Q: What is the target?

A: A flowering-plant (Mesangiospermae) protein annotated as containing a ribosomal protein/NADH dehydrogenase domain. The sequence may be just one domain of it.

Q: The binder is a nanobody, and each chain is numbered sequentially, without an antibody numbering scheme.

Target: MFLLQLLNLLRFLYIQRPERVRVEMAWRGNLSRNLKELRVLFCQTSPASAQTREFVQKNYKDLKTLNPRFPILIRECSGVEPQLWARYDMGMEKSVYLEGLTEPQITKMLEELVKGGVAAKA

Starting nanobody: QVQLVETGGGLVQAGGSLRLSCAASGNFDLLQIVGWFRQAPGKQRELVAAIRISGKANYADSVKGRFTISRDNTKGSVYLQMNSLKPEDTAVYYCAAVIFITSSGEYDYWGRGTQVTVSS

Computed backbone of the complex, before any changes:
């Protein structure tokens, strides 16, 4: 009797997890699993870095909270072009220039980097 | 995620011109580099020209001054204008692209190629 009720409760709690939330947490929570380091380079003041600054402002806290031991390095340098850098196993790195991209596009580029560039390297 | 299709190949006499087109489907605005490679029979594939997302281009020494690479972001296309063609330019020409720049310098997306034949 009690075991069946417990199994029904566990099944009920499992079914209530929305698929969209699971997909969202799958990649944002996977930085530490899939990467060794993330670096974000930008200029503190230049217009070319404005969308990258917005990306950092909106996302840094959540990414750090979900990956508390994972190095996320914010590199503010005068005159630098805005860039993302991902370091993987065996010293392999991927980078992308961010000038001209919107904050949602920058977020998409990060998602692709976290997935190990699966679409790029398959 | 990205498909590349080359057009504009064909037969041309030495001294003539051809214009190759590379149409990209999906994510063209994210392509960091688009390049043209060529492979002649019995030879290794070689880079001919490449253009960065910024519009900056570089060329192999063998084609400098004769070939021009250009990029049209609104049409999602990259072009290779080939002038003063020589029989040595005869090859299959491939369009290739990369979204993420790696230390290896490898390109991740490749077209099927288009034949260019330069008769003497």
């Amino acid at each position: 009797m009690f075991l069946l009720q417990l199994l029904n409760l566990l099944r009920f709690l499992y079914i209530q997890r929305p698929e969209r939330v699971r997909v969202e947490m799958a990649w944002r929570g996977n930085l530490s699993r899939n990467l060794k380091e993330l670096r974000v380079l930008f200029c503190q003041t230049s217009p070319a870095s404005a969308q990258t600054r917005e990306f950092v402002q909106k996302n840094y806290k959540d990414l750090k909270t979900l990956n508390p031991r994972f190095p996320i390095l914010i590199r503010e340098c005068s005159g630098v072009e805005p860039q993302l850098w991902a370091r993987y196993d065996m010293g392999m790195e991927k980078s992308v220039y961010l000038e001209g991209l919107t904050e949602p596009q920058i977020t998409k580029m990060l998602e692709e980097l976290v997935k190990g560039g699966v679409a790029a390297k398959a | 995620q990205v498909q590349l299709v080359e057009t504009g190949g064909g037969l041309v006499q030495a001294g003539g011109s051809l214009r190759l087109s590379c149409a990209a489907s999906g994510n063209f605005d994210l392509l960091q580099i688009v390049g043209w490679f060529r492979q002649a029979p019995g030879k290794q594939r070689e880079l001919v020209a490449a253009i960065r997302i910024s519009g900056k281009a570089n060329y192999a020494d063998s084609v400098k001054g004769r070939f021009t690479i250009s990029r049209d972001n609104t049409k999602g296309s990259v072009y290779l204008q080939m002038n003063s063609l020589k029989p040595e330019d005869t090859a299959v020409y491939y369009c290739a692209a990369v979204i993420f720049i790696t230390s290896s310098g490898e390109y991740d997306y490749w077209g099927r190629g288009t034949q260019v034949t330069v008769s003497s």

Where is the site?

A: On a target strand, Lys94 to Tyr97, and the neighbouring helix carrying Met109, Glu112 and Leu113. The binder's Phe100, in CDR3, rests against both, while its Ile101 and Gln32 hydrogen-bond to the strand's backbone. All structures and binding effects here are computed, not measured in a laboratory.

Q: Each candidate is compared with its parent, the best design so far. Is Y109S predicted to bind more strongly or more weakly?

A: Neither; it binds equivalently. The binder's Tyr109, in CDR3, only grazes target Ala119, and serine makes no lasting contact, so there seems little to lose.

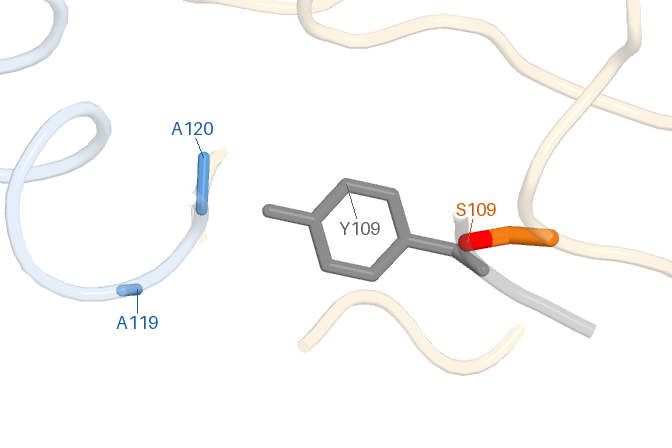
Y109S near target Ala119 and Ala120, with the old side chain gray, the new one orange and target residues blue. Dashes in these pictures mark polar contacts in a single prediction; the text follows the consensus of the predictions, so the two can differ.

Q: Does F100K give better predicted affinity than the parent has?

A: No, far poorer. The binder's Phe100 lies against target Val96, Met109 and Leu113, flanked by Lys94 and Glu112. With lysine, no reliable binding arrangement emerges, probably because this greasy patch cannot compensate for burying a charge.

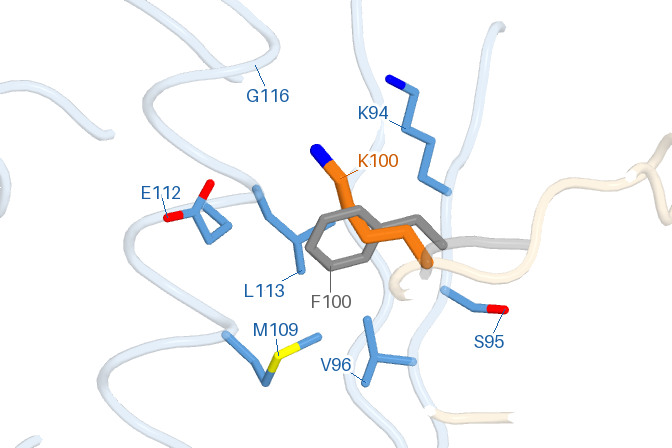
F100K among target Lys94, Val96, Met109, Glu112 and Leu113.

Q: Does modelled binding rise after R52V?

A: No, it falls. The binder's Arg52, in CDR2, only brushes target Tyr97, yet with valine the placement becomes uncertain. That faint contact does not explain the loss.

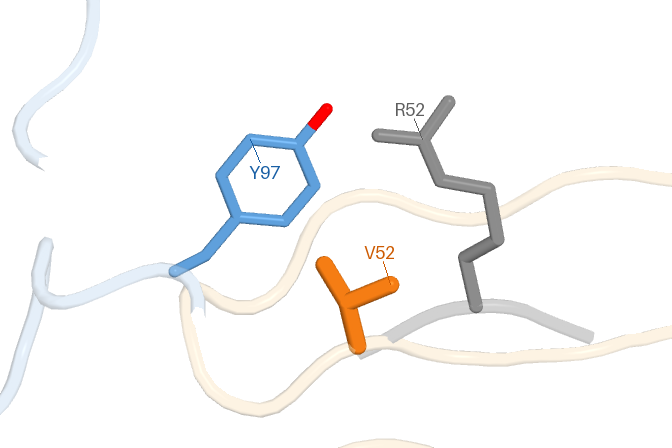
R52V beside target Tyr97.

Q: Is the predicted effect of F100Y/S103T enhancing, neutral or detrimental?

A: Detrimental, and the docking is uncertain. Tyrosine adds a hydroxyl to the ring that occupies the hydrophobic patch, which may be costly to bury. The binder's Ser103 barely reaches target Glu93, but its change could also contribute.

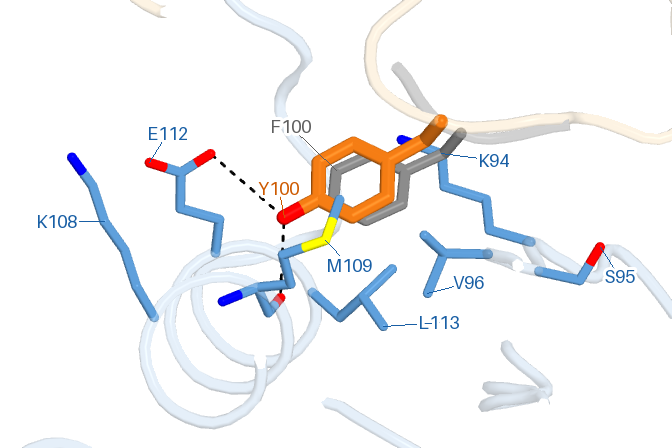
F100Y with target Lys94, Val96, Met109, Glu112 and Leu113.

Q: Is F100E alone expected to be a stronger binder or a weaker one?

A: A weaker one, with no dependable pose. As with lysine, a charge replaces the nonpolar ring, suggesting that the patch dislikes either sign.

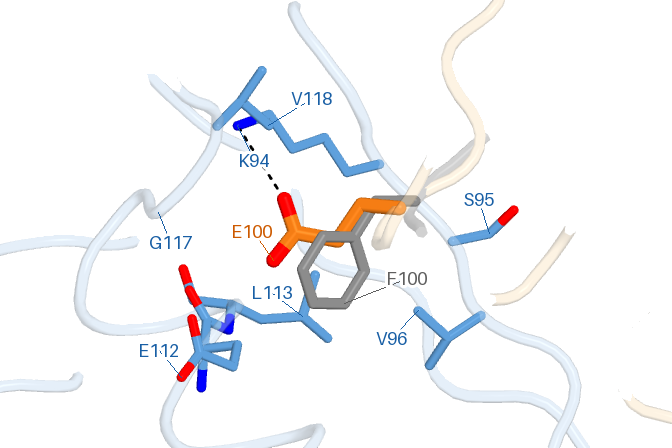
F100E near target Lys94, Val96, Glu112 and Leu113.

Q: Does E106A improve computed affinity?

A: No, it is about equal. Neither glutamate nor alanine at this CDR3 position keeps in touch with the target, which likely explains the indifference.

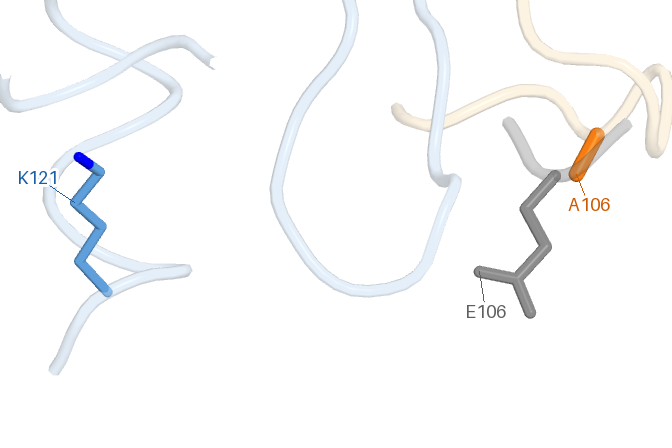
E106A with target Lys121.

Q: Does predicted binding rise after I101Y?

A: No, it stays flat. The binder's Ile101 forms a backbone-to-backbone hydrogen bond with target Ser95 and leans on Tyr97. Tyrosine keeps both and adds packing against Ser95, without evident benefit.

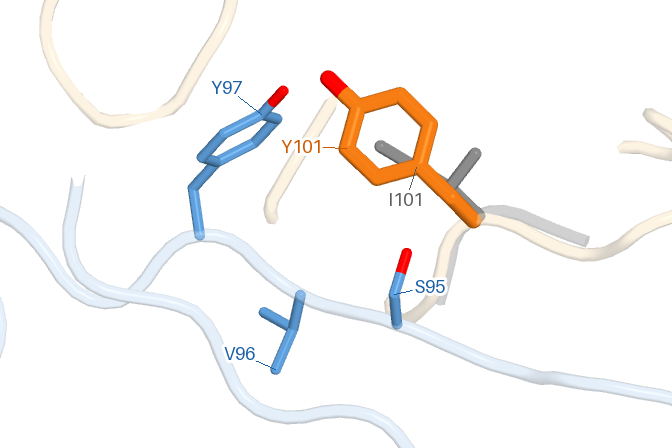
I101Y along target Ser95, Val96 and Tyr97.

Q: How would you classify the modelled effect of F100R/I101G?

A: Strongly detrimental, with no trustworthy pose. Arginine brings charge to the hydrophobic patch, while glycine removes the side chain against target Tyr97 and may loosen the backbone that pairs with Ser95. Either could be responsible.

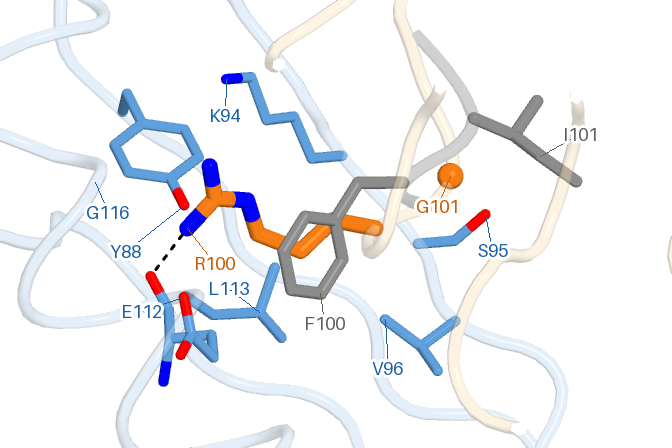
F100R/I101G near target Lys94, Ser95, Val96, Glu112 and Leu113.

Q: The parent is still the starting design. Is Y109P predicted to be stronger or weaker?

A: Stronger, and it becomes the parent. Proline gives up tyrosine's glancing contact with target Ala119, and the binder's Thr102 leaves target Lys94. The contacts do not explain the gain; proline may restrain CDR3, but that is conjecture.

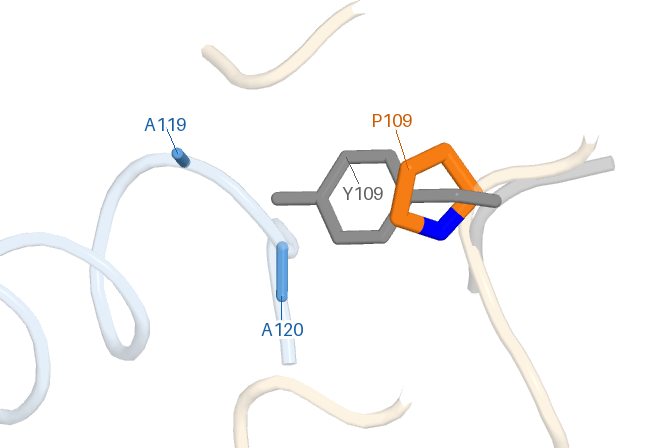
Y109P near target Ala119 and Ala120.

Q: Does D29F give better expected affinity?

A: Yes, and it is carried forward. The binder's Asp29, in CDR1, hardly meets target Leu101 and Gln105. Phenylalanine settles against both and against Lys108, which the binder's Leu30 now leaves. A broad ring plausibly covers the leucine and the nonpolar stems of the other side chains better than a short carboxylate can.

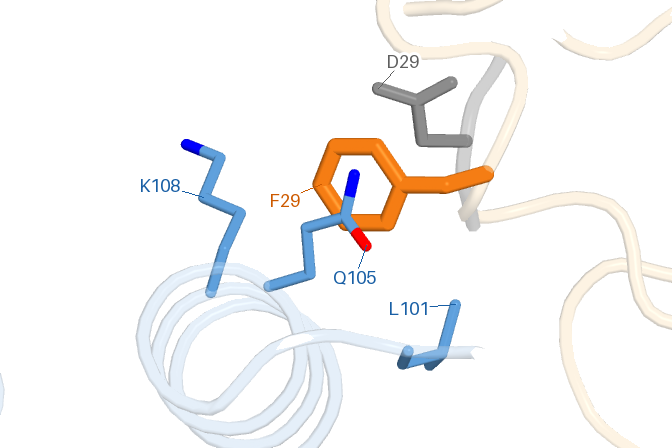
D29F against target Leu101, Gln105 and Lys108.

Q: Does computed binding rise after I101V?

A: No, it falls sharply. Valine retains the hydrogen bond to target Ser95 and the contact with Tyr97. The binder's Gln32 even gains contact with target Met109, and its Arg52 forms a salt bridge with target Glu81. These contacts do not account for the drop, though the tolerance of tyrosine hints that valine is too small.

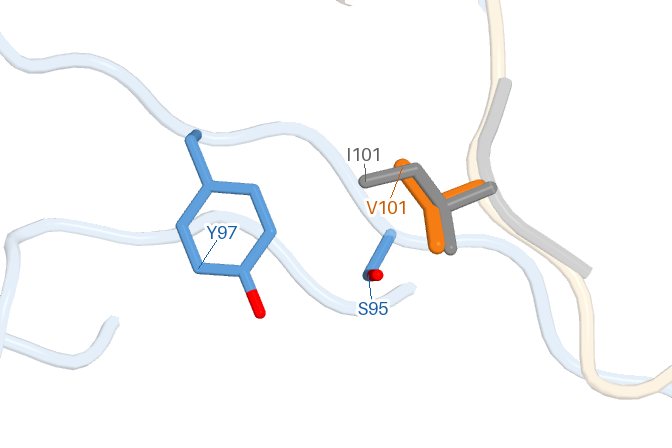
I101V beside target Ser95 and Tyr97.

Q: What about F29L: enhancing, neutral or detrimental in the predictions?

A: Strongly detrimental. Leucine loses the ring's packing on target Leu101, Gln105 and Lys108, only skimming Gln105 and Met109. The binder's Arg52 and Lys56 gain salt bridges to target Glu81, and its Ser54 meets Glu99, but these do not compensate. Position 29 appears to need the ring's reach and flat face as well as hydrophobicity.

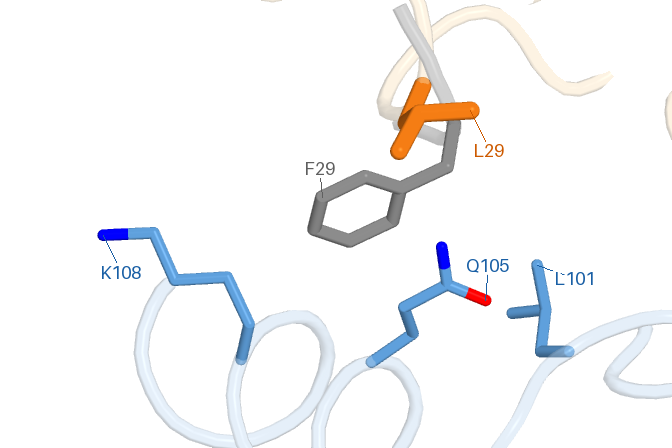
F29L with target Leu101, Gln105 and Lys108.

Q: Is F100L modelled as a stronger binder or a weaker one?

A: A stronger one, and it is the new parent. Leucine keeps phenylalanine's contacts with target Lys94, Glu112 and Leu113 but lets go of Val96. Meanwhile the binder's Phe29 reaches target Met109, and its Thr102 returns to Lys94. A smaller, still nonpolar side chain may let the surrounding loops sit closer.

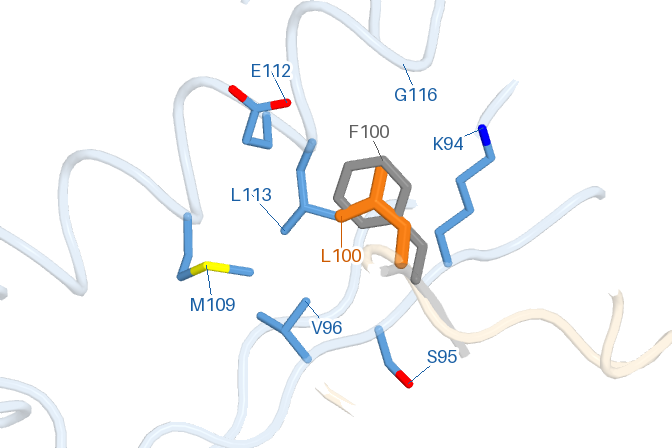
F100L among target Lys94, Val96, Met109, Glu112 and Leu113.

Q: Does Q32N/P109Y improve predicted affinity?

A: Yes, and both changes are kept, restoring the binder's original Tyr109. In CDR1, Asn32 preserves glutamine's packing on target Val96 and Tyr97 and its hydrogen bond to the Tyr97 backbone. Binder position 109 has no steady contact before or after.

The binder's Arg52 gains a salt bridge to target Glu81 and joins Ile53 against Tyr97, while Leu30 leaves target Met109. The shorter amide may draw CDR2 inward, but neither change is isolated on this parent, so neither can take the credit.

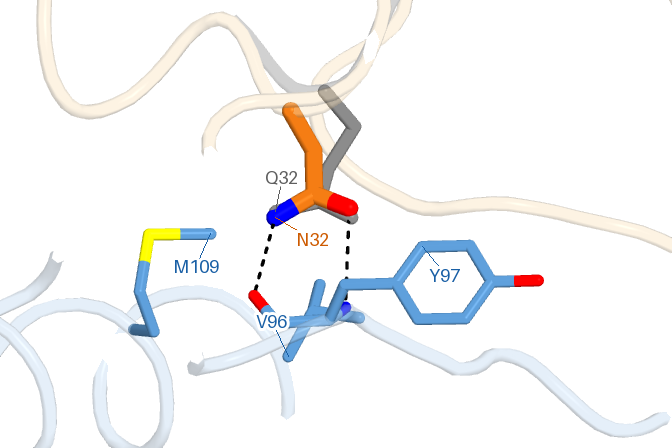
Q32N beside target Val96, Tyr97 and Met109.

Q: Does expected binding rise after K56R?

A: No, it stays flat, so Lys56 remains. This CDR2 lysine already touches and pairs with target Glu81. Arginine does the same and adds a salt bridge to Glu99, which may be worth little if it is exposed to water.

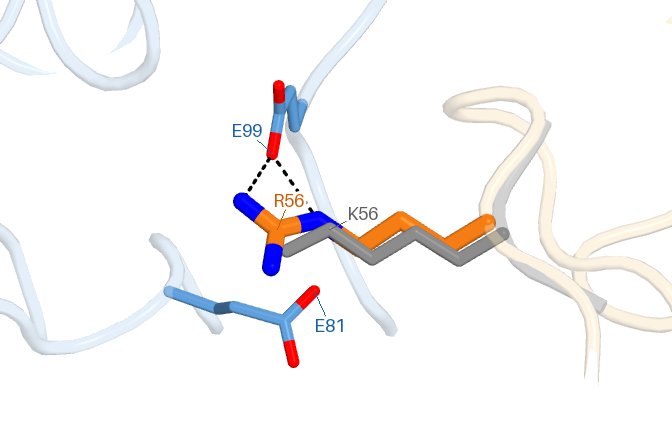
K56R with target Glu81 and Glu99.

Q: How would you classify the predicted effect of R52E/I99L?

A: Strongly detrimental, leaving no convincing pose. The binder's Arg52 pairs with target Glu81 and lies on Tyr97, so glutamate would likely turn attraction into repulsion. Its Ile99, in CDR3, only grazes target Val96 and Met109, but a contribution from that change cannot be excluded.

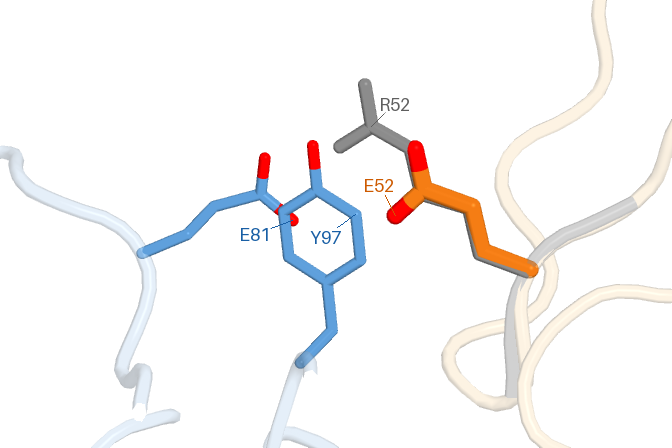
R52E, laid onto the parent's pose, near target Glu81 and Tyr97.

Q: Which design is best overall?

A: The one carrying D29F/Q32N/F100L. It is predicted to bind far better than the start, with a confidently modelled interface.

Final nanobody: QVQLVETGGGLVQAGGSLRLSCAASGNFFLLNIVGWFRQAPGKQRELVAAIRISGKANYADSVKGRFTISRDNTKGSVYLQMNSLKPEDTAVYYCAAVILITSSGEYDYWGRGTQVTVSS

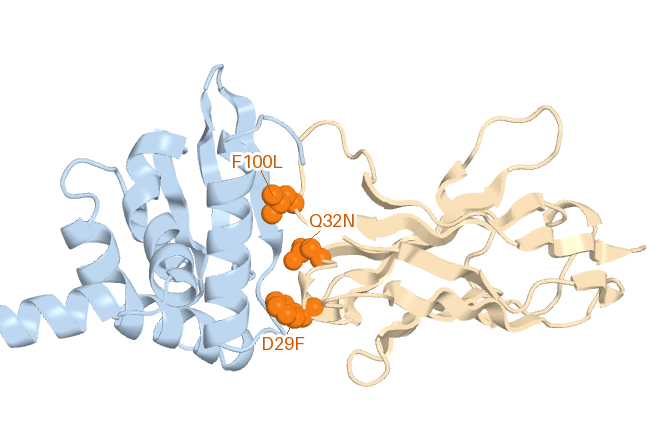
The final complex, with the target pale blue, the binder pale orange and side chains that differ from the start as orange spheres.

Q: What does this target want from a binder?

A: The predictions favor nonpolar packing on the helix, combined with hydrogen bonds to the strand. Binder position 100 does best with leucine against target Lys94, Glu112 and Leu113, and position 29 with phenylalanine over Leu101, Gln105 and Lys108. Position 101 pairs with the backbone of target Ser95 and accepts isoleucine or tyrosine against Tyr97. An amide at 32, asparagine in the best design, bonds to the Tyr97 backbone. In CDR2, they favor arginine at 52 and either lysine or arginine at 56, facing target Glu81.

They argue against charge at binder position 100, aspartate or leucine at 29, valine at 101, and giving up Arg52. Extra contacts alone are no guide, since some candidates gain salt bridges and still have much weaker predicted binding.